Biochemist: A tyrosine sits just past a loop in this site, near a cluster of acidic side chains. The target is phosphoribosyl-ATP pyrophosphatase from a Planctomycetales bacterium, and the design is a 72-residue minibinder.

Target: MNESLQVLRRLANVIDQRYRQRPPDSYTTLLFNSGPENIVAKFSEEAAELVEAAREEKGPQGAGRAERVRDEAADVLFHLLVLLRDAQVPLDDVCQELVRREGQSGLTPPPPSDPS

Starting binder: MSEEARRRELRAIISIYEARRAGKTPEEVIRELLRQGEAGFKLRTHYRRHAGELTPEQRRAAEEVLAYHPVY

Structural biologist: That tyrosine is the target's Y27. The structures here are models, and every verdict on binding is a prediction drawn from them, with nothing measured. Mutations are always in the binder, and the residues they touch are the target's.

Biochemist: The first round is L34A/Y72E. What do those positions touch?

Structural biologist: L34, in helix 2, rests against D25, Y27 and L30. The terminal Y72 lies against L11 and F78, while its backbone hydrogen-bonds to S26 and T28. Predicted binding is greatly reduced, and no reliable complex emerges. Both mutations remove hydrophobic surface, a plausible cause, though their effects can't be separated.

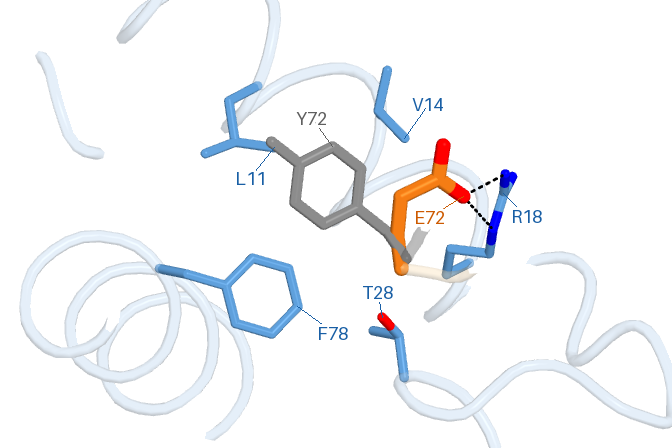
Y72E near target L11, T28 and F78, with the old side chain gray, the new one orange and target residues blue. Each close-up shows one of several predicted models, with close polar atoms joined by dashes; the discussion ignores those that don't recur across predictions.

Biochemist: Back on the starting design, what about L34D/F41Y?

Structural biologist: F41, in helix 3, sits against Y27, D75 and F78, and L34 is as before. The pair underperforms in silico. Y41 keeps those partners and hydrogen-bonds to H79, but D34 only grazes Y27 and L30, and binder K42 loses target E72. A carboxylate probably suits leucine's hydrophobic neighbors poorly.

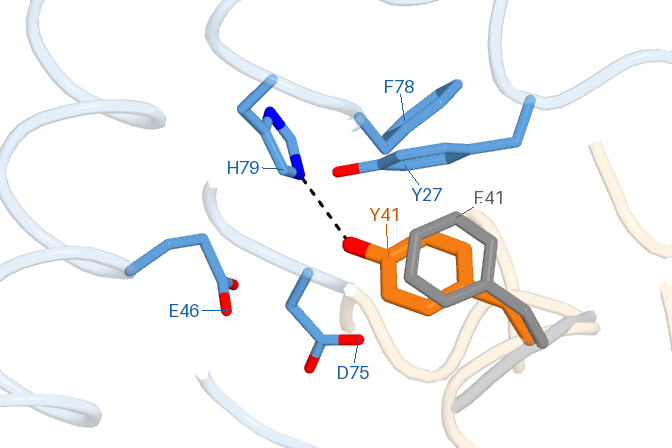
F41Y with target Y27, D75, F78 and H79.

Biochemist: And L34M/A39E?

Structural biologist: A39 is a loop residue touching Y27, which L34 also contacts. This variant comes out far behind in the prediction, without a dependable binding arrangement. Methionine stays hydrophobic, so I suspect the larger, charged glutamate beside the ring, but either could be responsible.

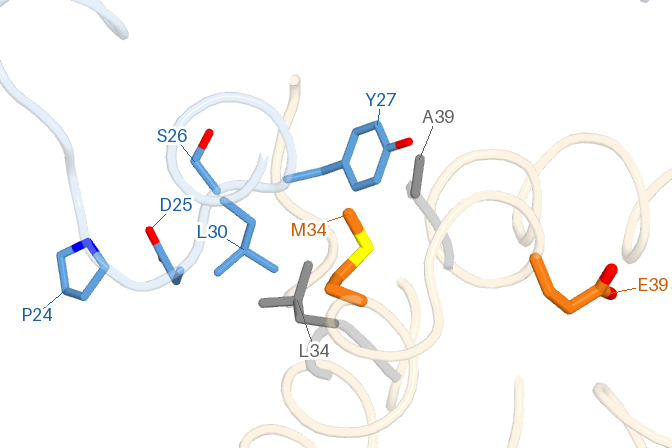
L34M/A39E laid onto the earlier design's pose, with target D25, Y27 and L30.

Biochemist: What does K42N/R49K do?

Structural biologist: Both are in helix 3. Binder K42 forms salt bridges with E46, E49, E72 and D75; R49 pairs with D71, close to the like-charged R68. The change is computed to be highly unfavorable, and the binder's placement becomes uncertain. Asparagine leaves the acidic cluster without its countercharge, which likely matters more than exchanging arginine for lysine.

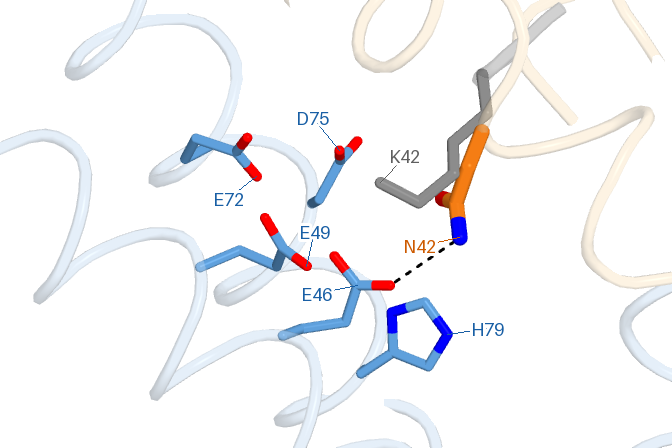
K42N with target E46, E49, E72 and D75.

Biochemist: How about R31Q/G37Q?

Structural biologist: R31, in helix 2, has no stable partner, and the loop's G37 only brushes Y27 and target K42. The variant outperforms the start in silico and becomes the running best. Q37 lies against L30 and hydrogen-bonds to N38, while Q31 skims D25. F41 gains H79, though L34 loses L30. Glutamine's reach and polar tip may explain the gain, but neither mutation is isolated.

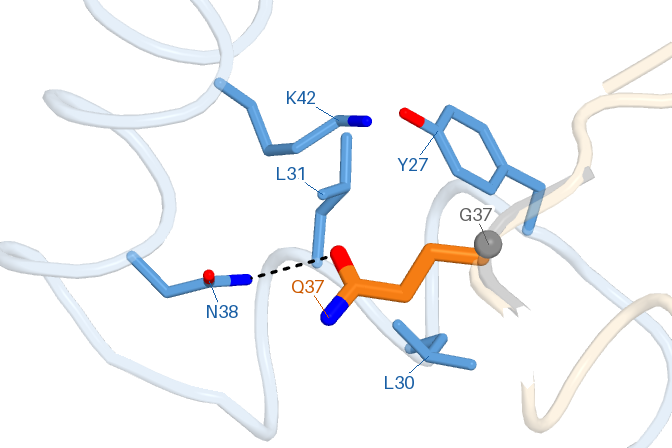
G37Q with target L30, N38 and K42.

Biochemist: With those carried forward, what about A39S/Y72Q?

Structural biologist: A39 touches Y27, and Y72 has L11, F78 and its backbone hydrogen bonds. Predicted binding is sharply reduced. S39 still meets Y27, and Q72 keeps F78 and most backbone bonding, but loses L11. F41 also leaves Y27 and D75. Backbone bonds apparently don't suffice here, although the serine may share the blame.

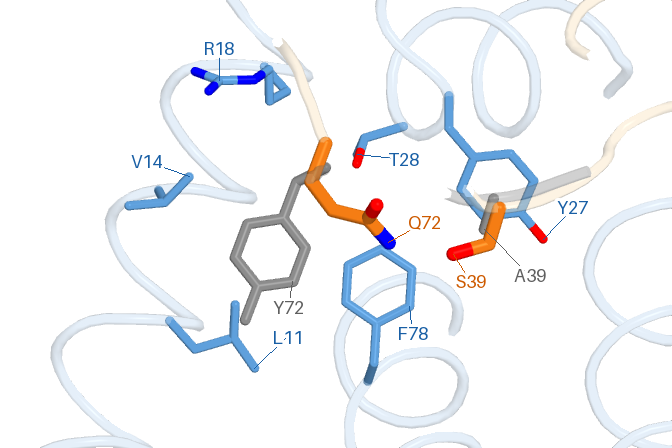
Y72Q/A39S with target L11, Y27, T28 and F78.

Biochemist: And T45R alone?

Structural biologist: T45, in helix 3, rests on D71. Predicted binding is essentially unchanged, so threonine stays. R45 keeps D71 and forms a salt bridge with D75, but binder K42 loses that same aspartate and F41 loses H79. The new charge seems to redistribute interactions with little net gain.

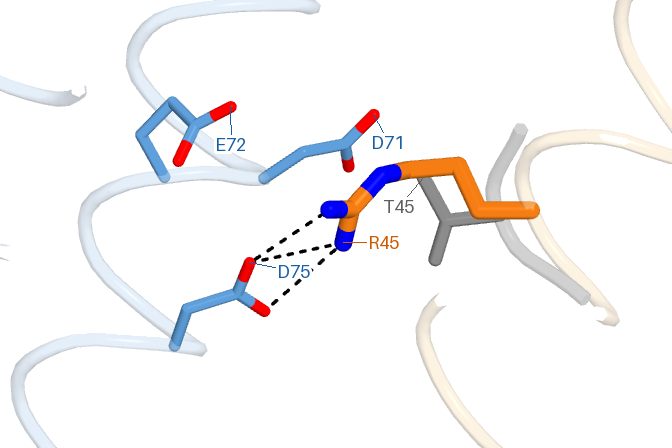
T45R with target D71, E72 and D75.

Biochemist: What happens with A5R/E38Y?

Structural biologist: A5, in helix 1, grazes R68, and the loop's E38 grazes Y27. The pair comes out ahead in the prediction and is the new running best. R5 forms salt bridges with target E49 and E52 and lies against R68 despite their like charges. Y38 has no lasting contact. The bridges are conspicuous, but that doesn't show they cause the gain; removing E38's charge could also matter.

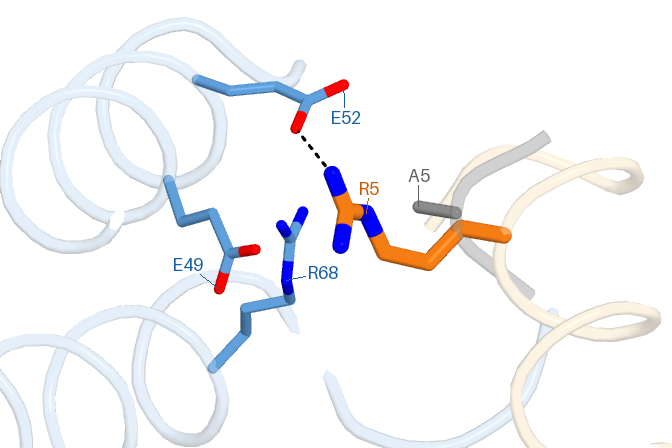
A5R with target E49, E52 and R68.

Biochemist: From there, Q37H/T45K?

Structural biologist: Q37 contacts L30 and N38, and T45 contacts D71. This underperforms the running best in silico. K45 adds salt bridges to target E72 and D75, and R49 also reaches that glutamate, but H37 trades glutamine's partners for Y27. Since arginine at 45 is neutral in effect, the loss at 37 is the likelier cause.

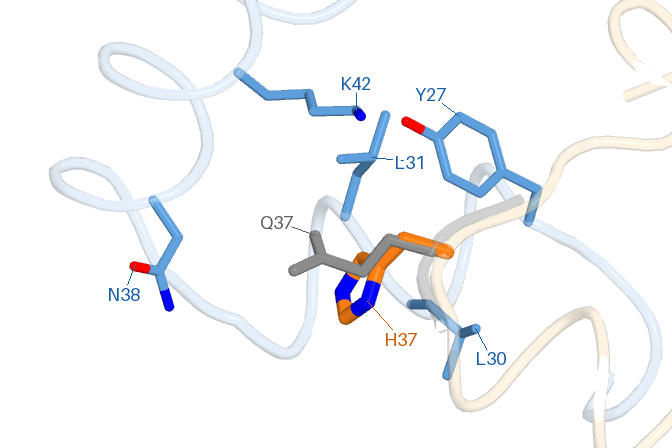
Q37H with target Y27, L30 and N38.

Biochemist: What about L34F/R49S?

Structural biologist: L34 now touches D25 and Y27, and R49 pairs with D71. The combination is computed to be strongly unfavorable. F34 extends to S26 and L30 as well, while S49 loses steady contact altogether. The missing salt bridge probably costs something, and the ring's broader contact needn't mean a better fit.

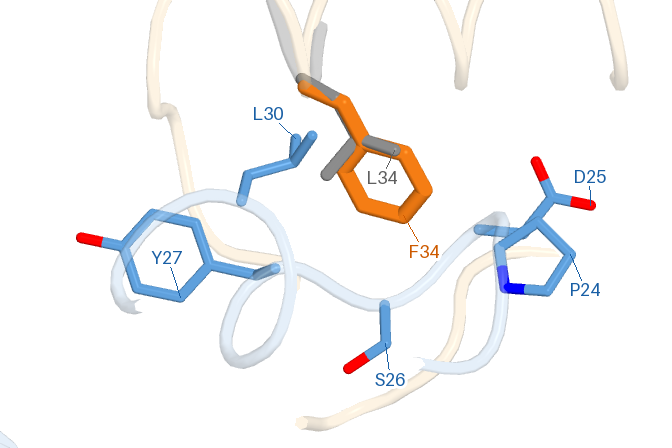
L34F with target D25, S26, Y27 and L30.

Biochemist: And Q37G/R49Y?

Structural biologist: These replace the glutamine on L30 and N38 and the arginine paired with D71. The variant comes out behind in the prediction. G37 merely brushes Y27, and F41 loses H79. Y49 lies against E67 and R68 and hydrogen-bonds to D71, which apparently can't make up for the lost glutamine and charge pair.

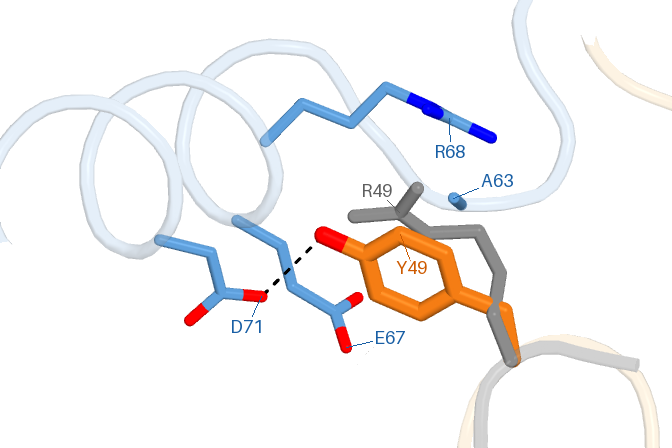
R49Y with target E67, R68 and D71.

Biochemist: How does M1D/F41W fare?

Structural biologist: The terminal M1 skims E56 and R68, while F41 contacts Y27, D75, F78 and H79. It underperforms by a wide margin in silico. D1 finds no stable partner, W41 keeps only D75 and F78, and R5 trades E52 for E56. Tryptophan may be too bulky to sit as phenylalanine does, though the added acid could contribute.

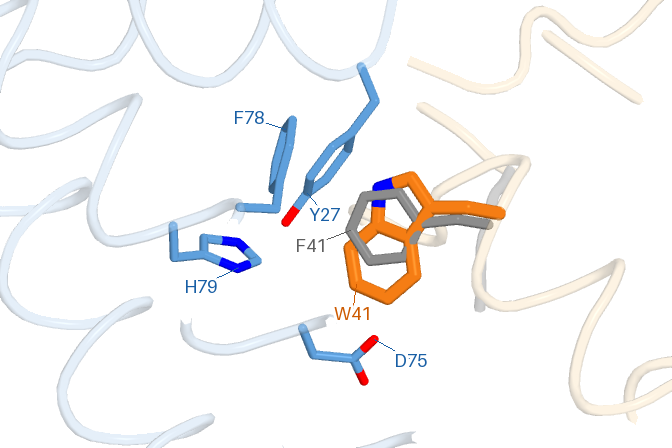
F41W with target Y27, D75, F78 and H79.

Biochemist: What about H69Y?

Structural biologist: H69, in the C-terminal loop, makes glancing contact with D25. Predicted binding is improved, and Y69 joins the running best. It touches D25 and Y27 only lightly, while L34 regains L30. The larger ring may help settle the neighboring packing, but these contacts don't fully explain the gain.

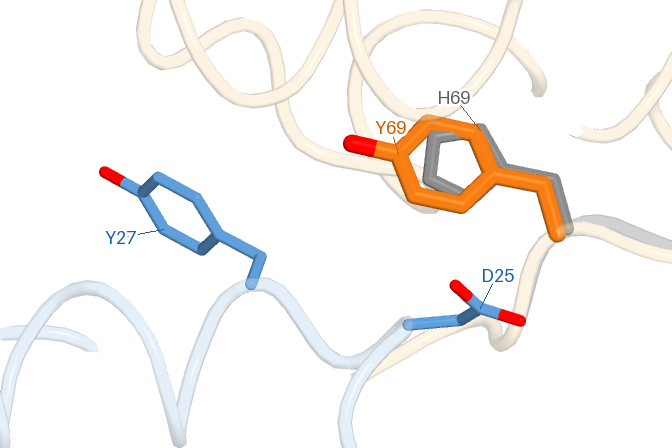
H69Y with target D25 and Y27.

Biochemist: On that background, A39S by itself?

Structural biologist: A39 still sits against Y27. The mutation is computed to be unfavorable. Serine keeps that contact, but L34 loses L30 and F41 loses H79. Even an added hydroxyl seems to disturb the surrounding fit, so serine may also account for part of the A39S/Y72Q result.

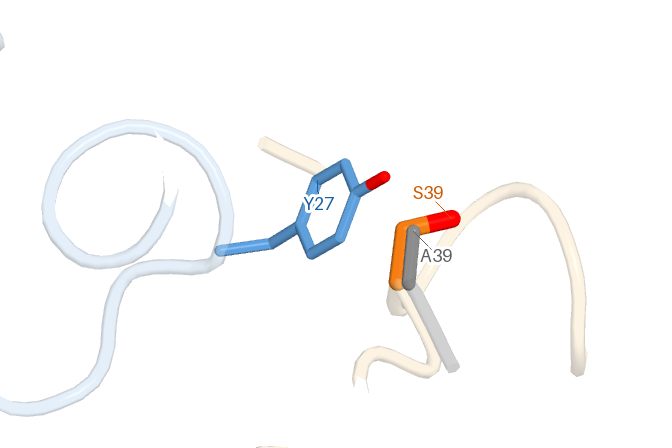
A39S with target Y27.

Biochemist: And Q37G/Y69L?

Structural biologist: Q37 now lies against L30 and target K42 and hydrogen-bonds to N38; Y69 skims D25 and Y27. Predicted binding is heavily reduced. G37 only grazes Y27, L69 has no consistent partner, and F41 loses H79, as it does in Q37G/R49Y. That suggests glutamine supports nearby packing, although losing the tyrosine may add to the cost.

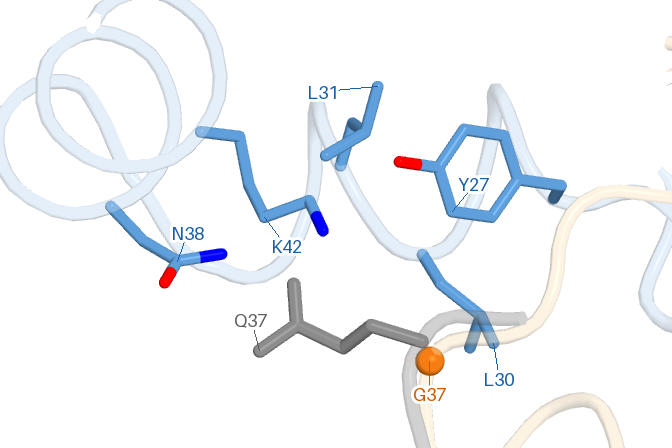
Q37G with target Y27, L30, N38 and K42.

Biochemist: What does R35K/A39F give?

Structural biologist: R35, in helix 2, brushes L30, and A39 rests on Y27. The pair comes out well behind in the prediction. K35 makes no sustained contact. F39 meets Y27 and H79, while F41 loses both, along with D75. The new ring probably crowds out the existing one.

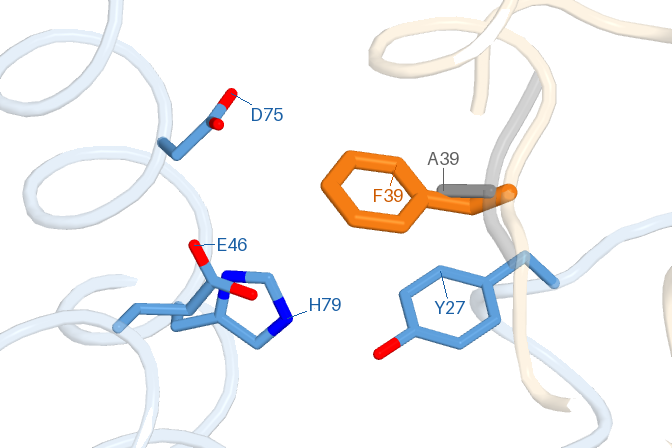
A39F with target Y27, D75 and H79.

Biochemist: How about R5H/F41N?

Structural biologist: R5 now pairs with E52 and lies against R68, and F41 contacts Y27, D75, F78 and H79. In silico, the variant underperforms severely. H5 hydrogen-bonds to E52, and N41 has just a hydrogen bond to D75. Losing the ring's packing among the target's aromatics is the likelier explanation.

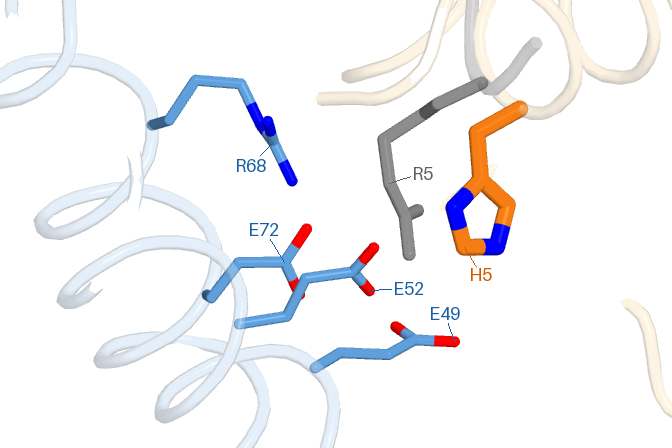
R5H with target E49, E52 and R68.

Biochemist: And A39P/R49Q?

Structural biologist: A39 touches Y27, and R49 has its salt bridge to D71. Predicted binding is reduced. P39 retains Y27, Q49 hydrogen-bonds to D71, and R5 picks up E56. A neutral amide may hold the aspartate less well, or proline may constrain the loop awkwardly.

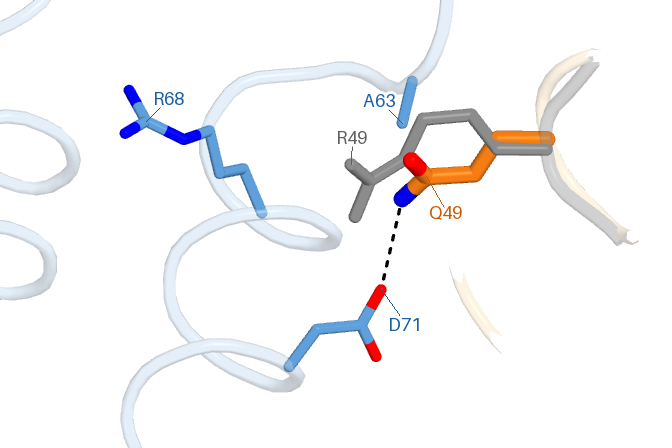
R49Q with target R68 and D71.

Biochemist: What about R5D?

Structural biologist: That reverses the charge of the arginine paired with E52 and lying against R68. The variant comes out about level in the prediction, so R5 stays. D5 sits near the like-charged E52, and M1 settles against R68, perhaps compensating. The salt bridge appears dispensable, which cautions against crediting it for the gain from A5R/E38Y.

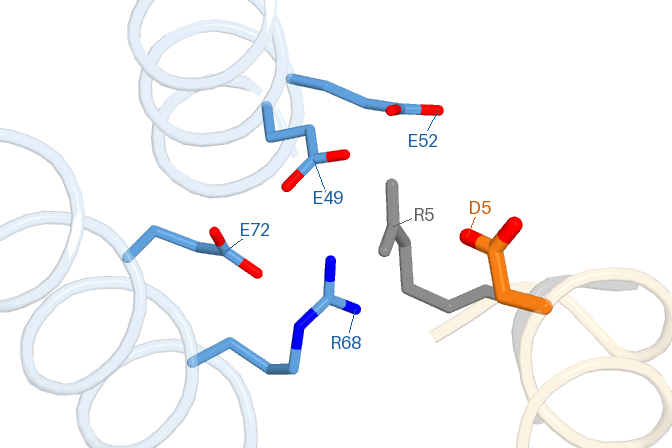
R5D with target E49, E52 and R68.

Biochemist: Which design is best overall?

Structural biologist: The one carrying A5R/R31Q/G37Q/E38Y/H69Y. It comes out far ahead of the start in the prediction, with a confidently modeled interface in which Q31 also hydrogen-bonds to D25.

Final binder: MSEERRRRELRAIISIYEARRAGKTPEEVIQELLRQQYAGFKLRTHYRRHAGELTPEQRRAAEEVLAYYPVY

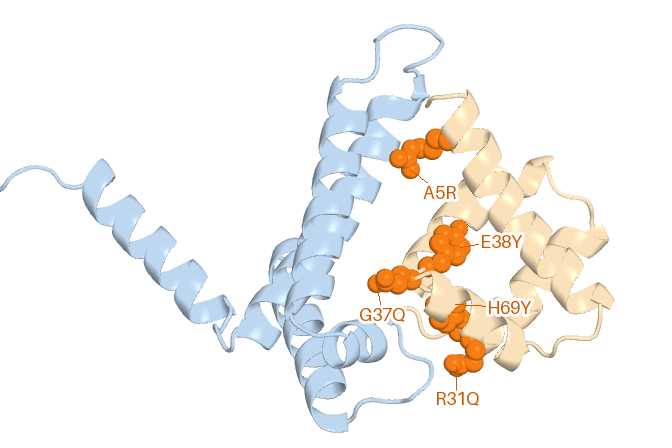
The whole final complex, target pale blue and binder pale orange, with side chains that differ from the start as orange spheres.

Biochemist: So what does this target want from a binder?

Structural biologist: The predictions favor close packing around target Y27, from leucine at binder position 34, alanine at 39 and phenylalanine at 41, which also reaches F78 and H79. They favor glutamine at 37 for L30 and N38, tyrosine at 69 beside D25, and tyrosine at 72 against L11, V14 and F78, with its backbone bonded to S26 and T28. On the acidic side, they favor lysine at 42 for E46, E49, E72 and D75, and arginine at 49 for D71.

Many of these preferences rest on paired mutations, so they are inferences. Extra positive charge at 45 brings no predicted gain, and position 5 tolerates either charge. The models argue against enlarging A39, putting acids at the hydrophobic positions, replacing F41 with something much bulkier or small and polar, and giving up Q37 or the charges at 42 and 49.